Biochemist: The target is a nuclear transport factor 2 family protein from Pseudomonadota: MYNDLRAVEAATTTYLDGLYEGDVTKLAHVFHPTSALTTAQEDGTISIVPRDAWLAAVAARPAPKATGMARGDHILTIDLVGPTLALVKVKCQMPPRYFTDLLSFLKVDSKWQVVQKVYMTETGP

The starting minibinder is: VSYPYTINVDMPDGTTLRIRPVDEIAFIRGASEDTRYSVEQYDGDRLLAAEIVTLDELRELLD

This is the structural model for those sequences.
């Protein structure tokens, strides 16, 4: 269990680093090919963005690091639910937007990967 | 350096361990080899046991 905890922590850190750097190689390493990013929109509809569409969008925009954006991400909770299942809650930001992510991890072929991100966005300064 | 965070581990016996660093230095500088952890064992909402452990003891507790 300790090695699984360390692996989930490392994968989460790689995700947060990849977001800040705009590093699609890091993000593709952490996110399973079948994964998607899901959030509710203000009009009450659900947005579902498949991983590869999201990676293309990340590649097409300036990275937060390249624009000098302040980094303010951190892990809130790691739930190691079983030998193959974890849930991680994180905060991250691209001001004026602030995100809370729920990252659902599965262990497949000895590798922990995100299979689903469900998130919410708040606007602030 | 990362902020301290809560770790919950579902154990094979059906209990849950709630693990948090307890050292003031971990809240300022992040966890290290010298960091101590609060480990609380729960059955649902019921606290069964609590102890403060070293990183090496935490490794052994979790395998």
């Amino acid at each position: 269990m300790y090695n699984d905890l360390r692996a989930v922590e490392a994968a989460t850190t790689t995700y947060l680093d990849g977001l800040y750097e705009g590093d699609v190689t890091k993000l593709a390493h952490v996110f399973h090919p079948t994964s998607a990013l899901t959030t509710a929109q203000e009009d009450g509809t659900i947005s579902i963005v498949p991983r590869d569409a999201w990676l293309a969008a990340v590649a097409a925009r300036p990275a937060p690091k390249a624009t000098g954006m302040a980094r303010g991400d951190h892990i809130l909770t790691i739930d190691l639910v079983g030998p193959t299942l974890a849930l991680v809650k994180v905060k991250c930001q691209m001001p004026p937007r602030y995100f809370t992510d729920l990252l659902s991890f599965l262990k497949v072929d000895s590798k922990w990967q995100v299979v689903q991100k469900v998130y919410m966005t708040e606007t602030g300064p | 350096v990362s902020y301290p965070y809560t770790i919950n581990v579902d154990m094979p016996d059906g209990t849950t361990l709630r693990i948090r660093p307890v050292d003031e230095i971990a809240f300022i500088r992040g966890a290290s080899e010298d960091t101590r952890y609060s480990v609380e064992q729960y059955d649902g909402d019921r606290l069964l046991a609590a102890e403060i452990v070293t990183l090496d003891e935490l490794r052994e507790l979790l395998d």

How does it sit?

Structural biologist: All the structures and binding effects we discuss are computed, not measured. The binder's first strand pairs with a target strand, with backbone hydrogen bonds from Thr6, Asn8 and Asp10 to target Leu76, Ile78 and Leu80. In the preceding loop, Tyr3 rests on target His74, and Tyr5 hydrogen-bonds to target Glu9. From the binder's second helix, Leu55, Arg59 and Leu62 meet target Tyr2.

Biochemist: Is the design with Thr6→Glu and Ile7→Leu a stronger binder, a weaker one, or unchanged?

Structural biologist: Weaker, by prediction. Thr6 pairs with the target strand and Ile7 touches target Leu5, but the variant cannot be placed reliably, and neither substitution can be blamed alone.

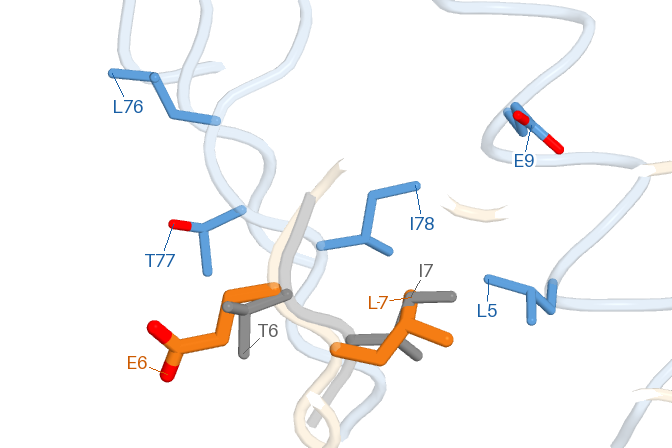
Thr6→Glu and Ile7→Leu near target Leu5, Leu76 and Ile78, with old side chains gray, new ones orange and target residues blue. Dashes in these pictures mark polar contacts in a single prediction; only those that persist from model to model count as bonds in the text.

Biochemist: After Leu62→Val, does it bind more or less avidly?

Structural biologist: Far less avidly, the prediction suggests. Leu62 lies against target Met1 and Tyr2. Shorter valine may not fill that space, though its pose is uncertain.

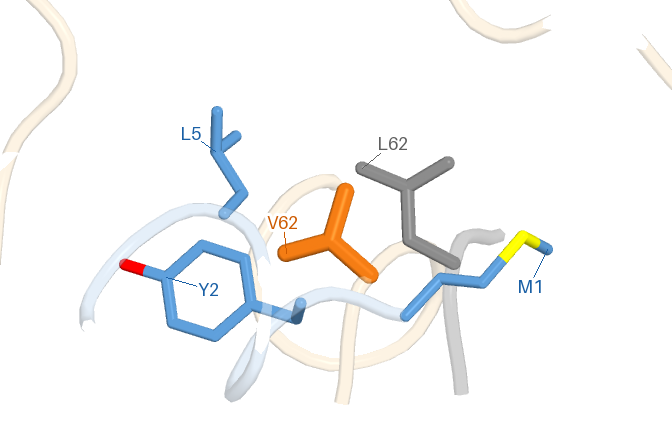
Leu62→Val laid onto the earlier pose, beside target Met1, Tyr2 and Leu5.

Biochemist: Does Tyr3→Phe weaken the interaction?

Structural biologist: No, the predicted interaction tightens, and this becomes the working design. The ring leaves target His74 for Tyr2, Leu5, Arg6 and Glu9 on the target's helix, while binder Leu55 loses contact with Tyr2. Shedding the hydroxyl probably makes the ring easier to bury there.

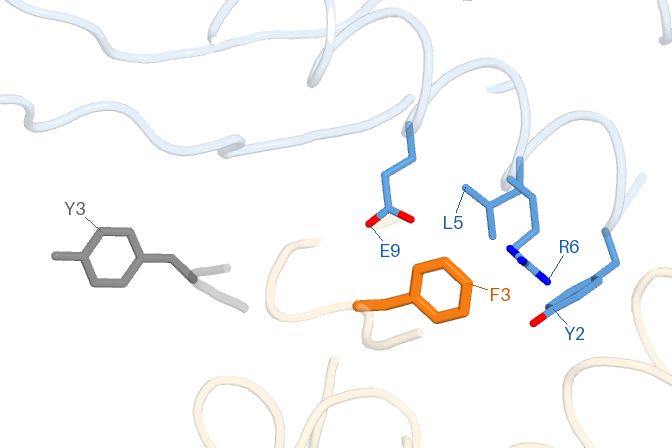
Tyr3→Phe near target Tyr2, Leu5, Arg6 and Glu9, with the old binder laid onto the new pose.

Biochemist: Do Val1→Met and Val9→Leu make it stickier?

Structural biologist: No, less sticky as modelled. The new methionine lies against target Arg6, which valine only grazes, and Leu9 keeps valine's contacts with target Met1 and Leu80. However, binder Leu62 loses its hold on target Met1, which may be the cost of the pair.

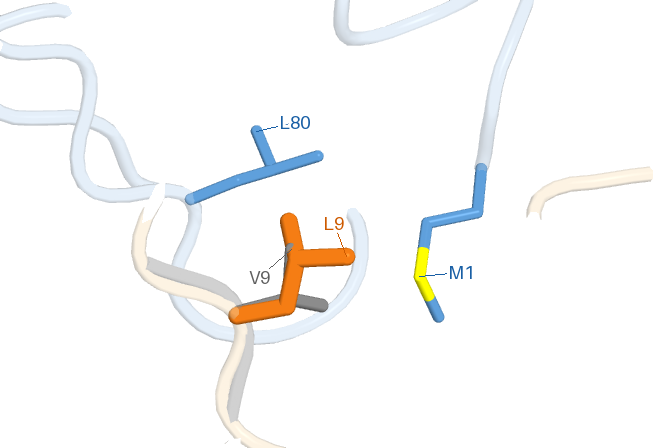
Val9→Leu beside target Met1 and Leu80.

Biochemist: Does the Leu62→Phe design lose affinity?

Structural biologist: Yes, much predicted affinity is lost. Leu62 nestles against target Met1 and Tyr2, with backbone hydrogen bonds to both. The variant has no dependable pose; perhaps the ring fits poorly.

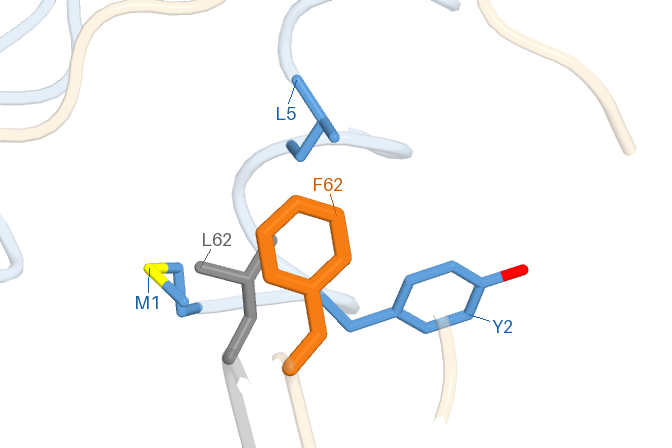
Leu62→Phe beside target Met1, Tyr2 and Leu5.

Biochemist: Where does Tyr5→Val fall: stronger, weaker or no change?

Structural biologist: Weaker, as computed. Tyr5 hydrogen-bonds to target Glu9 and covers Ile75, Leu76 and Ile78, bridging the target's helix and strand. Valine only brushes Ile75 and Leu76, and binder Phe3 also slips off target Tyr2 and Leu5.

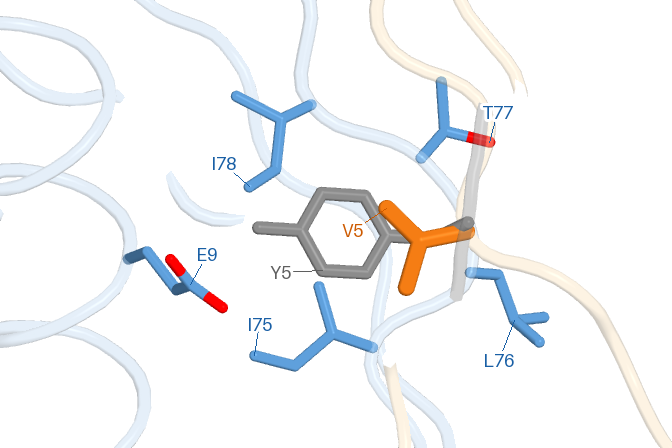
Tyr5→Val near target Glu9, Ile75, Leu76 and Ile78.

Biochemist: With Thr6→Gln, is binding more or less avid?

Structural biologist: Apparently neither; predicted binding is about the same, so Thr6 stays. Glutamine gives up contact with target Thr77 but retains the backbone bonds to Leu76 and Ile78, which may matter more.

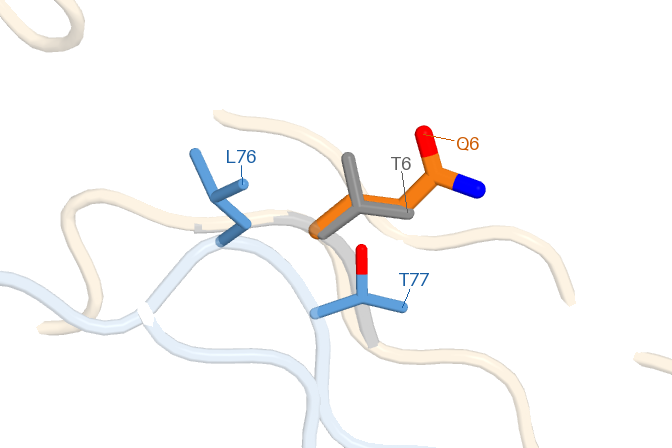
Thr6→Gln beside target Leu76 and Thr77.

Biochemist: Does Asn8→Asp weaken the interaction?

Structural biologist: Yes, it is predicted to weaken greatly. Asn8 hydrogen-bonds to target Asp79, while its backbone pairs with Ile78 and Leu80. The variant's placement is uncertain, but replacing a hydrogen-bond donor with a negative charge beside Asp79 plausibly causes repulsion.

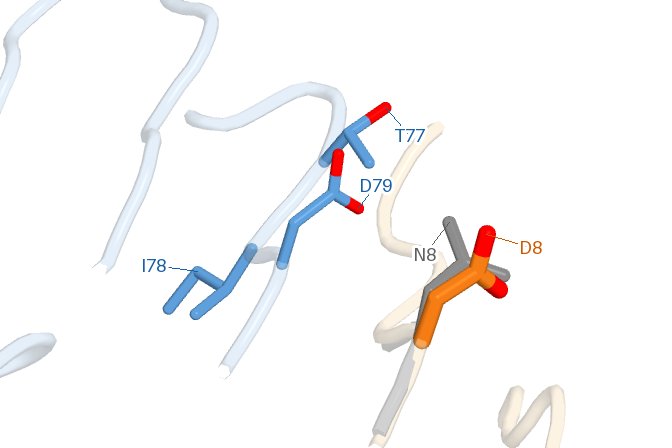
Asn8→Asp laid onto the earlier pose, near target Thr77, Ile78 and Asp79.

Biochemist: Does Asp10→Arg make the binder stickier?

Structural biologist: No, about equally sticky by prediction, and Asp10 stays. Both residues bond to the backbone of target Leu80 and touch Val81, although binder Val9 loses contact with Leu80. Charge seems to matter little here.

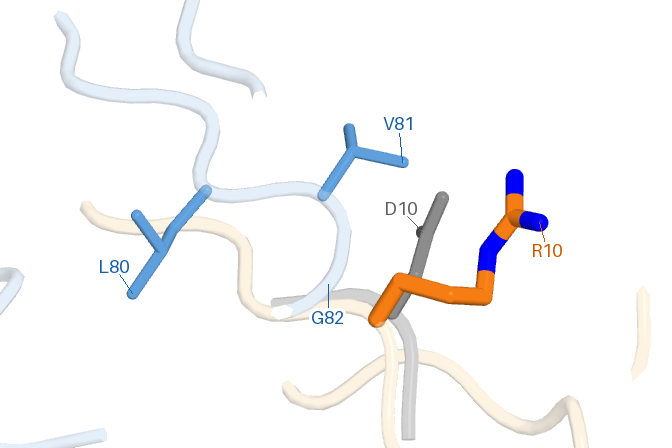
Asp10→Arg beside target Leu80, Val81 and Gly82.

Biochemist: Does Asn8→Thr cost affinity?

Structural biologist: Yes, computed affinity falls, and no trustworthy pose emerges. Threonine is neutral, but its hydroxyl may not reach target Asp79 as asparagine's amide does.

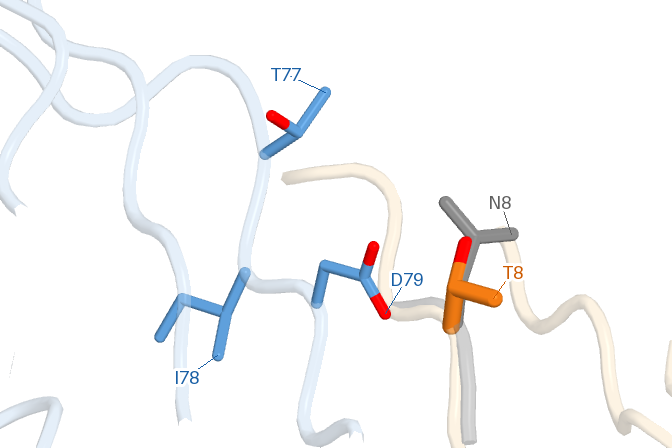
Asn8→Thr near target Thr77, Ile78 and Asp79.

Biochemist: With Phe3 in place, how would you class Leu62→Val: stronger, weaker or unchanged?

Structural biologist: Far weaker in the prediction, again without a settled pose. Phe3 apparently cannot make up for leucine's fit against target Met1 and Tyr2.

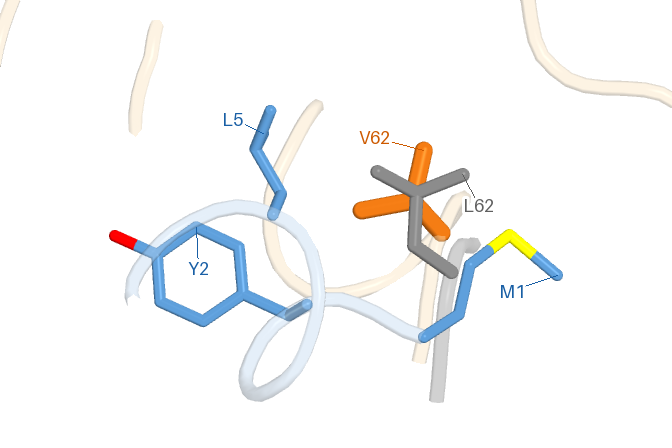
Leu62→Val beside target Met1, Tyr2 and Leu5.

Biochemist: After Asn8→Ser, does it bind more or less avidly?

Structural biologist: Less avidly, the prediction suggests. The binding geometry is unresolved, but serine, like threonine, may be too short to reproduce the hydrogen bond to target Asp79.

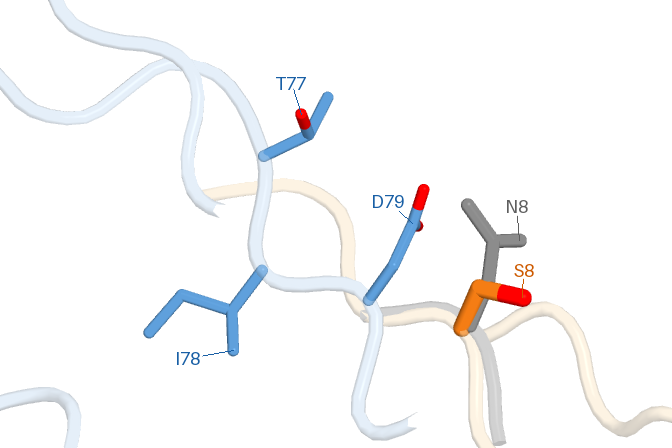
Asn8→Ser near target Thr77, Ile78 and Asp79.

Biochemist: Do Ser2→Gly and Asp23→Glu weaken the interaction?

Structural biologist: No, the modelled interaction tightens, and both join the working design. Ser2 skims target Glu9, and Gly2 skims both Glu9 and Arg6. Binder Val1 gains a backbone hydrogen bond to that arginine, while Val9 leaves target Met1. Position 23 has no lasting target contact either way. Glycine's flexibility may let the terminus settle, but the two substitutions' effects cannot be separated.

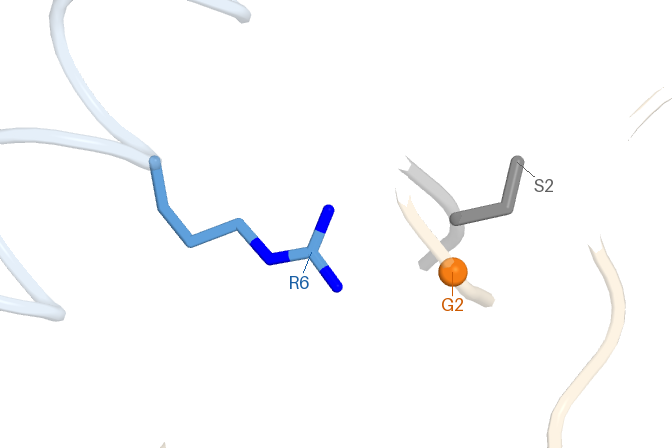
Ser2→Gly beside target Arg6.

Biochemist: Does Tyr5→Val make this working design stickier?

Structural biologist: No, it is expected to be less sticky. Valine now sits against target Ile75 and Ile78, but lacks tyrosine's contact with Leu76 and hydrogen bond to Glu9. A small hydrophobic group seems insufficient.

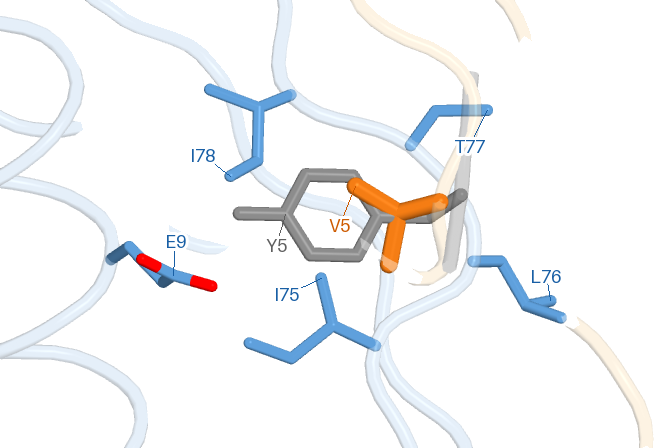
Tyr5→Val near target Glu9, Ile75, Leu76 and Ile78.

Biochemist: Does Leu62→Phe lose affinity in this background?

Structural biologist: Yes, the predicted loss is large. Phenylalanine still touches target Met1 and Tyr2, but without leucine's backbone bonds, and binder Phe3 loses target Tyr2, Leu5 and Arg6. The extra bulk may disturb the fit along that helix.

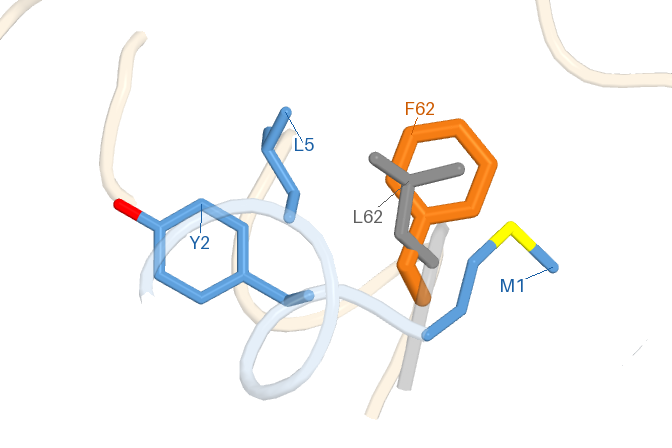
Leu62→Phe beside target Met1, Tyr2 and Leu5.

Biochemist: And Phe3→Arg: stronger, weaker or no change?

Structural biologist: Weaker, as modelled. Arginine lies on target His74 instead of the helix, and binder Val1 loses its bond to target Arg6. A positive charge probably suits that partly hydrophobic patch beside Arg6 poorly.

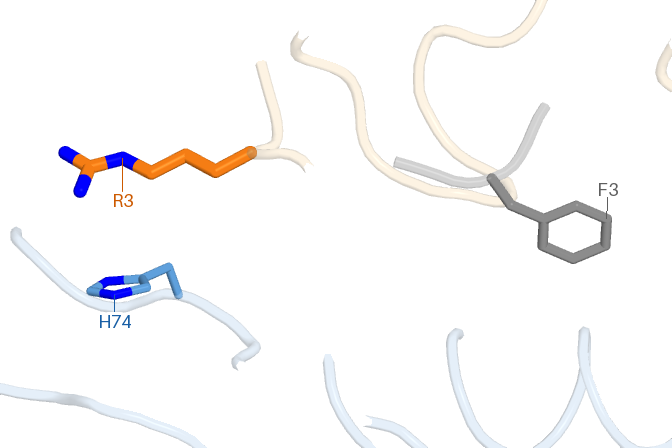
Phe3→Arg near target His74, with the old binder laid onto the new pose.

Biochemist: After the reversion Phe3→Tyr, is binding more or less avid?

Structural biologist: Much less avid, by prediction. Of phenylalanine's partners, tyrosine retains only target Leu5. The hydrogen bonds from binder Val1 to target Arg6 and from binder Leu62 to target Met1 also disappear. This supports the idea that the patch accommodates a hydroxyl badly.

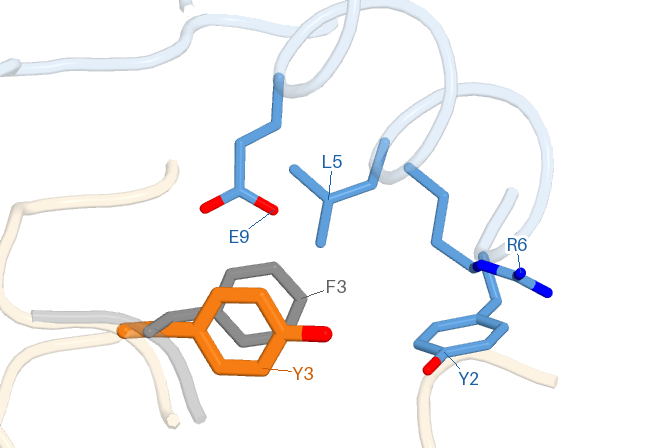
Phe3→Tyr near target Tyr2, Leu5, Arg6 and Glu9.

Biochemist: Do Val9→Leu and Leu62→Ile weaken the interaction?

Structural biologist: Yes, the computed interaction weakens. Leu9 keeps target Leu80 and adds Met1, whereas Ile62 loses Met1 and holds only Tyr2. Binder Phe3 also loses target Glu9. Positions 9 and 62 may compete for Met1, though either substitution could be responsible.

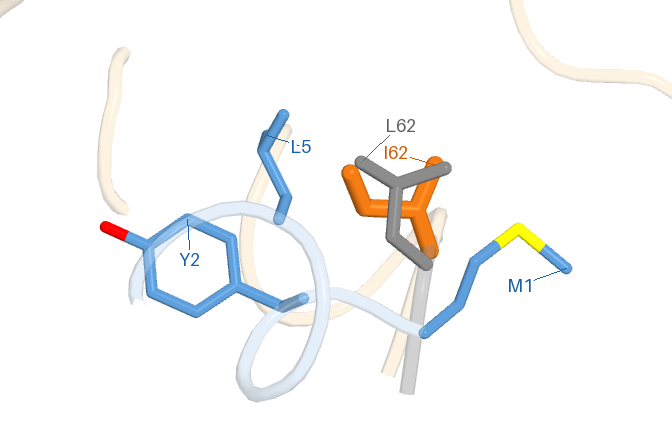
Leu62→Ile beside target Met1, Tyr2 and Leu5.

Biochemist: Does Thr6→Glu alone make the binder stickier?

Structural biologist: Yes, it is predicted to be stickier, and it enters the working design. Glu6 preserves the backbone bonds to target Leu76 and Ile78 and leans on Thr77, which threonine no longer does in this background. Binder Arg59 gains a hydrogen bond to target Tyr2, although it also nears the like-charged target Arg6. The earlier setback alongside Ile7→Leu may therefore reflect that substitution or the different background.

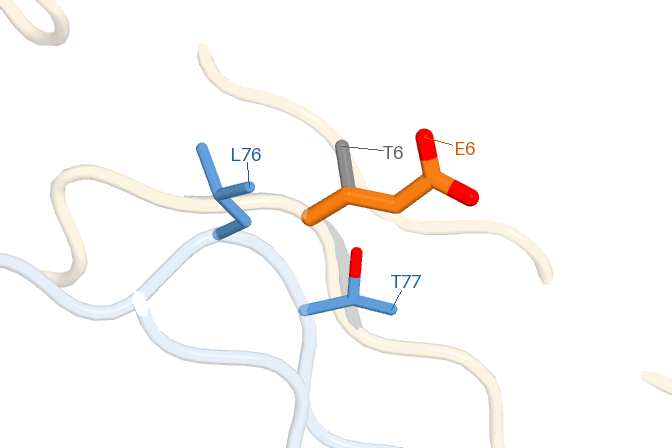
Thr6→Glu beside target Leu76 and Thr77.

Biochemist: Which design is best overall?

Structural biologist: The one carrying Ser2→Gly, Tyr3→Phe, Thr6→Glu and Asp23→Glu. It is predicted to bind far better than the starting design, with a confidently modelled interface. Its sequence is: VGFPYEINVDMPDGTTLRIRPVEEIAFIRGASEDTRYSVEQYDGDRLLAAEIVTLDELRELLD

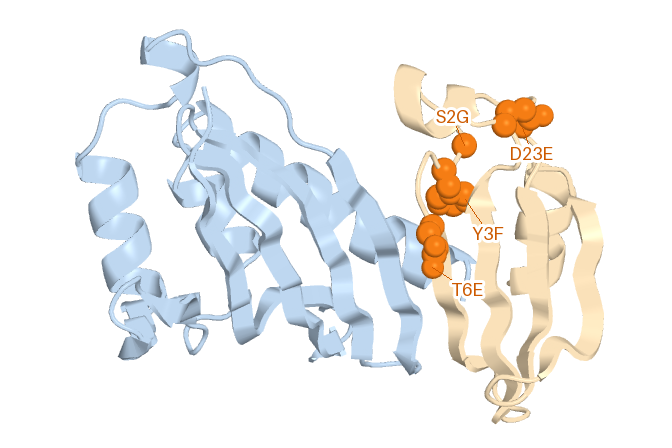
The whole final complex, with the target pale blue, the binder pale orange and side chains that differ from the start as orange spheres.

Biochemist: What does this target want from a binder?

Structural biologist: The predictions favor a strand paired with target Leu76, Ile78 and Leu80 through binder positions 6, 8 and 10. Position 8 prefers asparagine, whose amide can bond to target Asp79; serine and threonine fare worse, and aspartate much worse. The flanking positions are more tolerant: 6 accepts threonine or glutamine and benefits from glutamate with Ile7 retained, while 10 accepts aspartate or arginine.

Around the target's N-terminal helix, they favor closely fitting side chains: phenylalanine at 3 against Tyr2, Leu5, Arg6 and Glu9, tyrosine at 5 linking Glu9 to the target strand, and leucine at 62 against Met1 and Tyr2. Glycine at 2 may help, though it appears only together with Glu23. The predictions argue against a hydroxyl or positive charge at 3, shrinking 5 to valine, valine or phenylalanine at 62, and combinations that draw position 62 away from target Met1.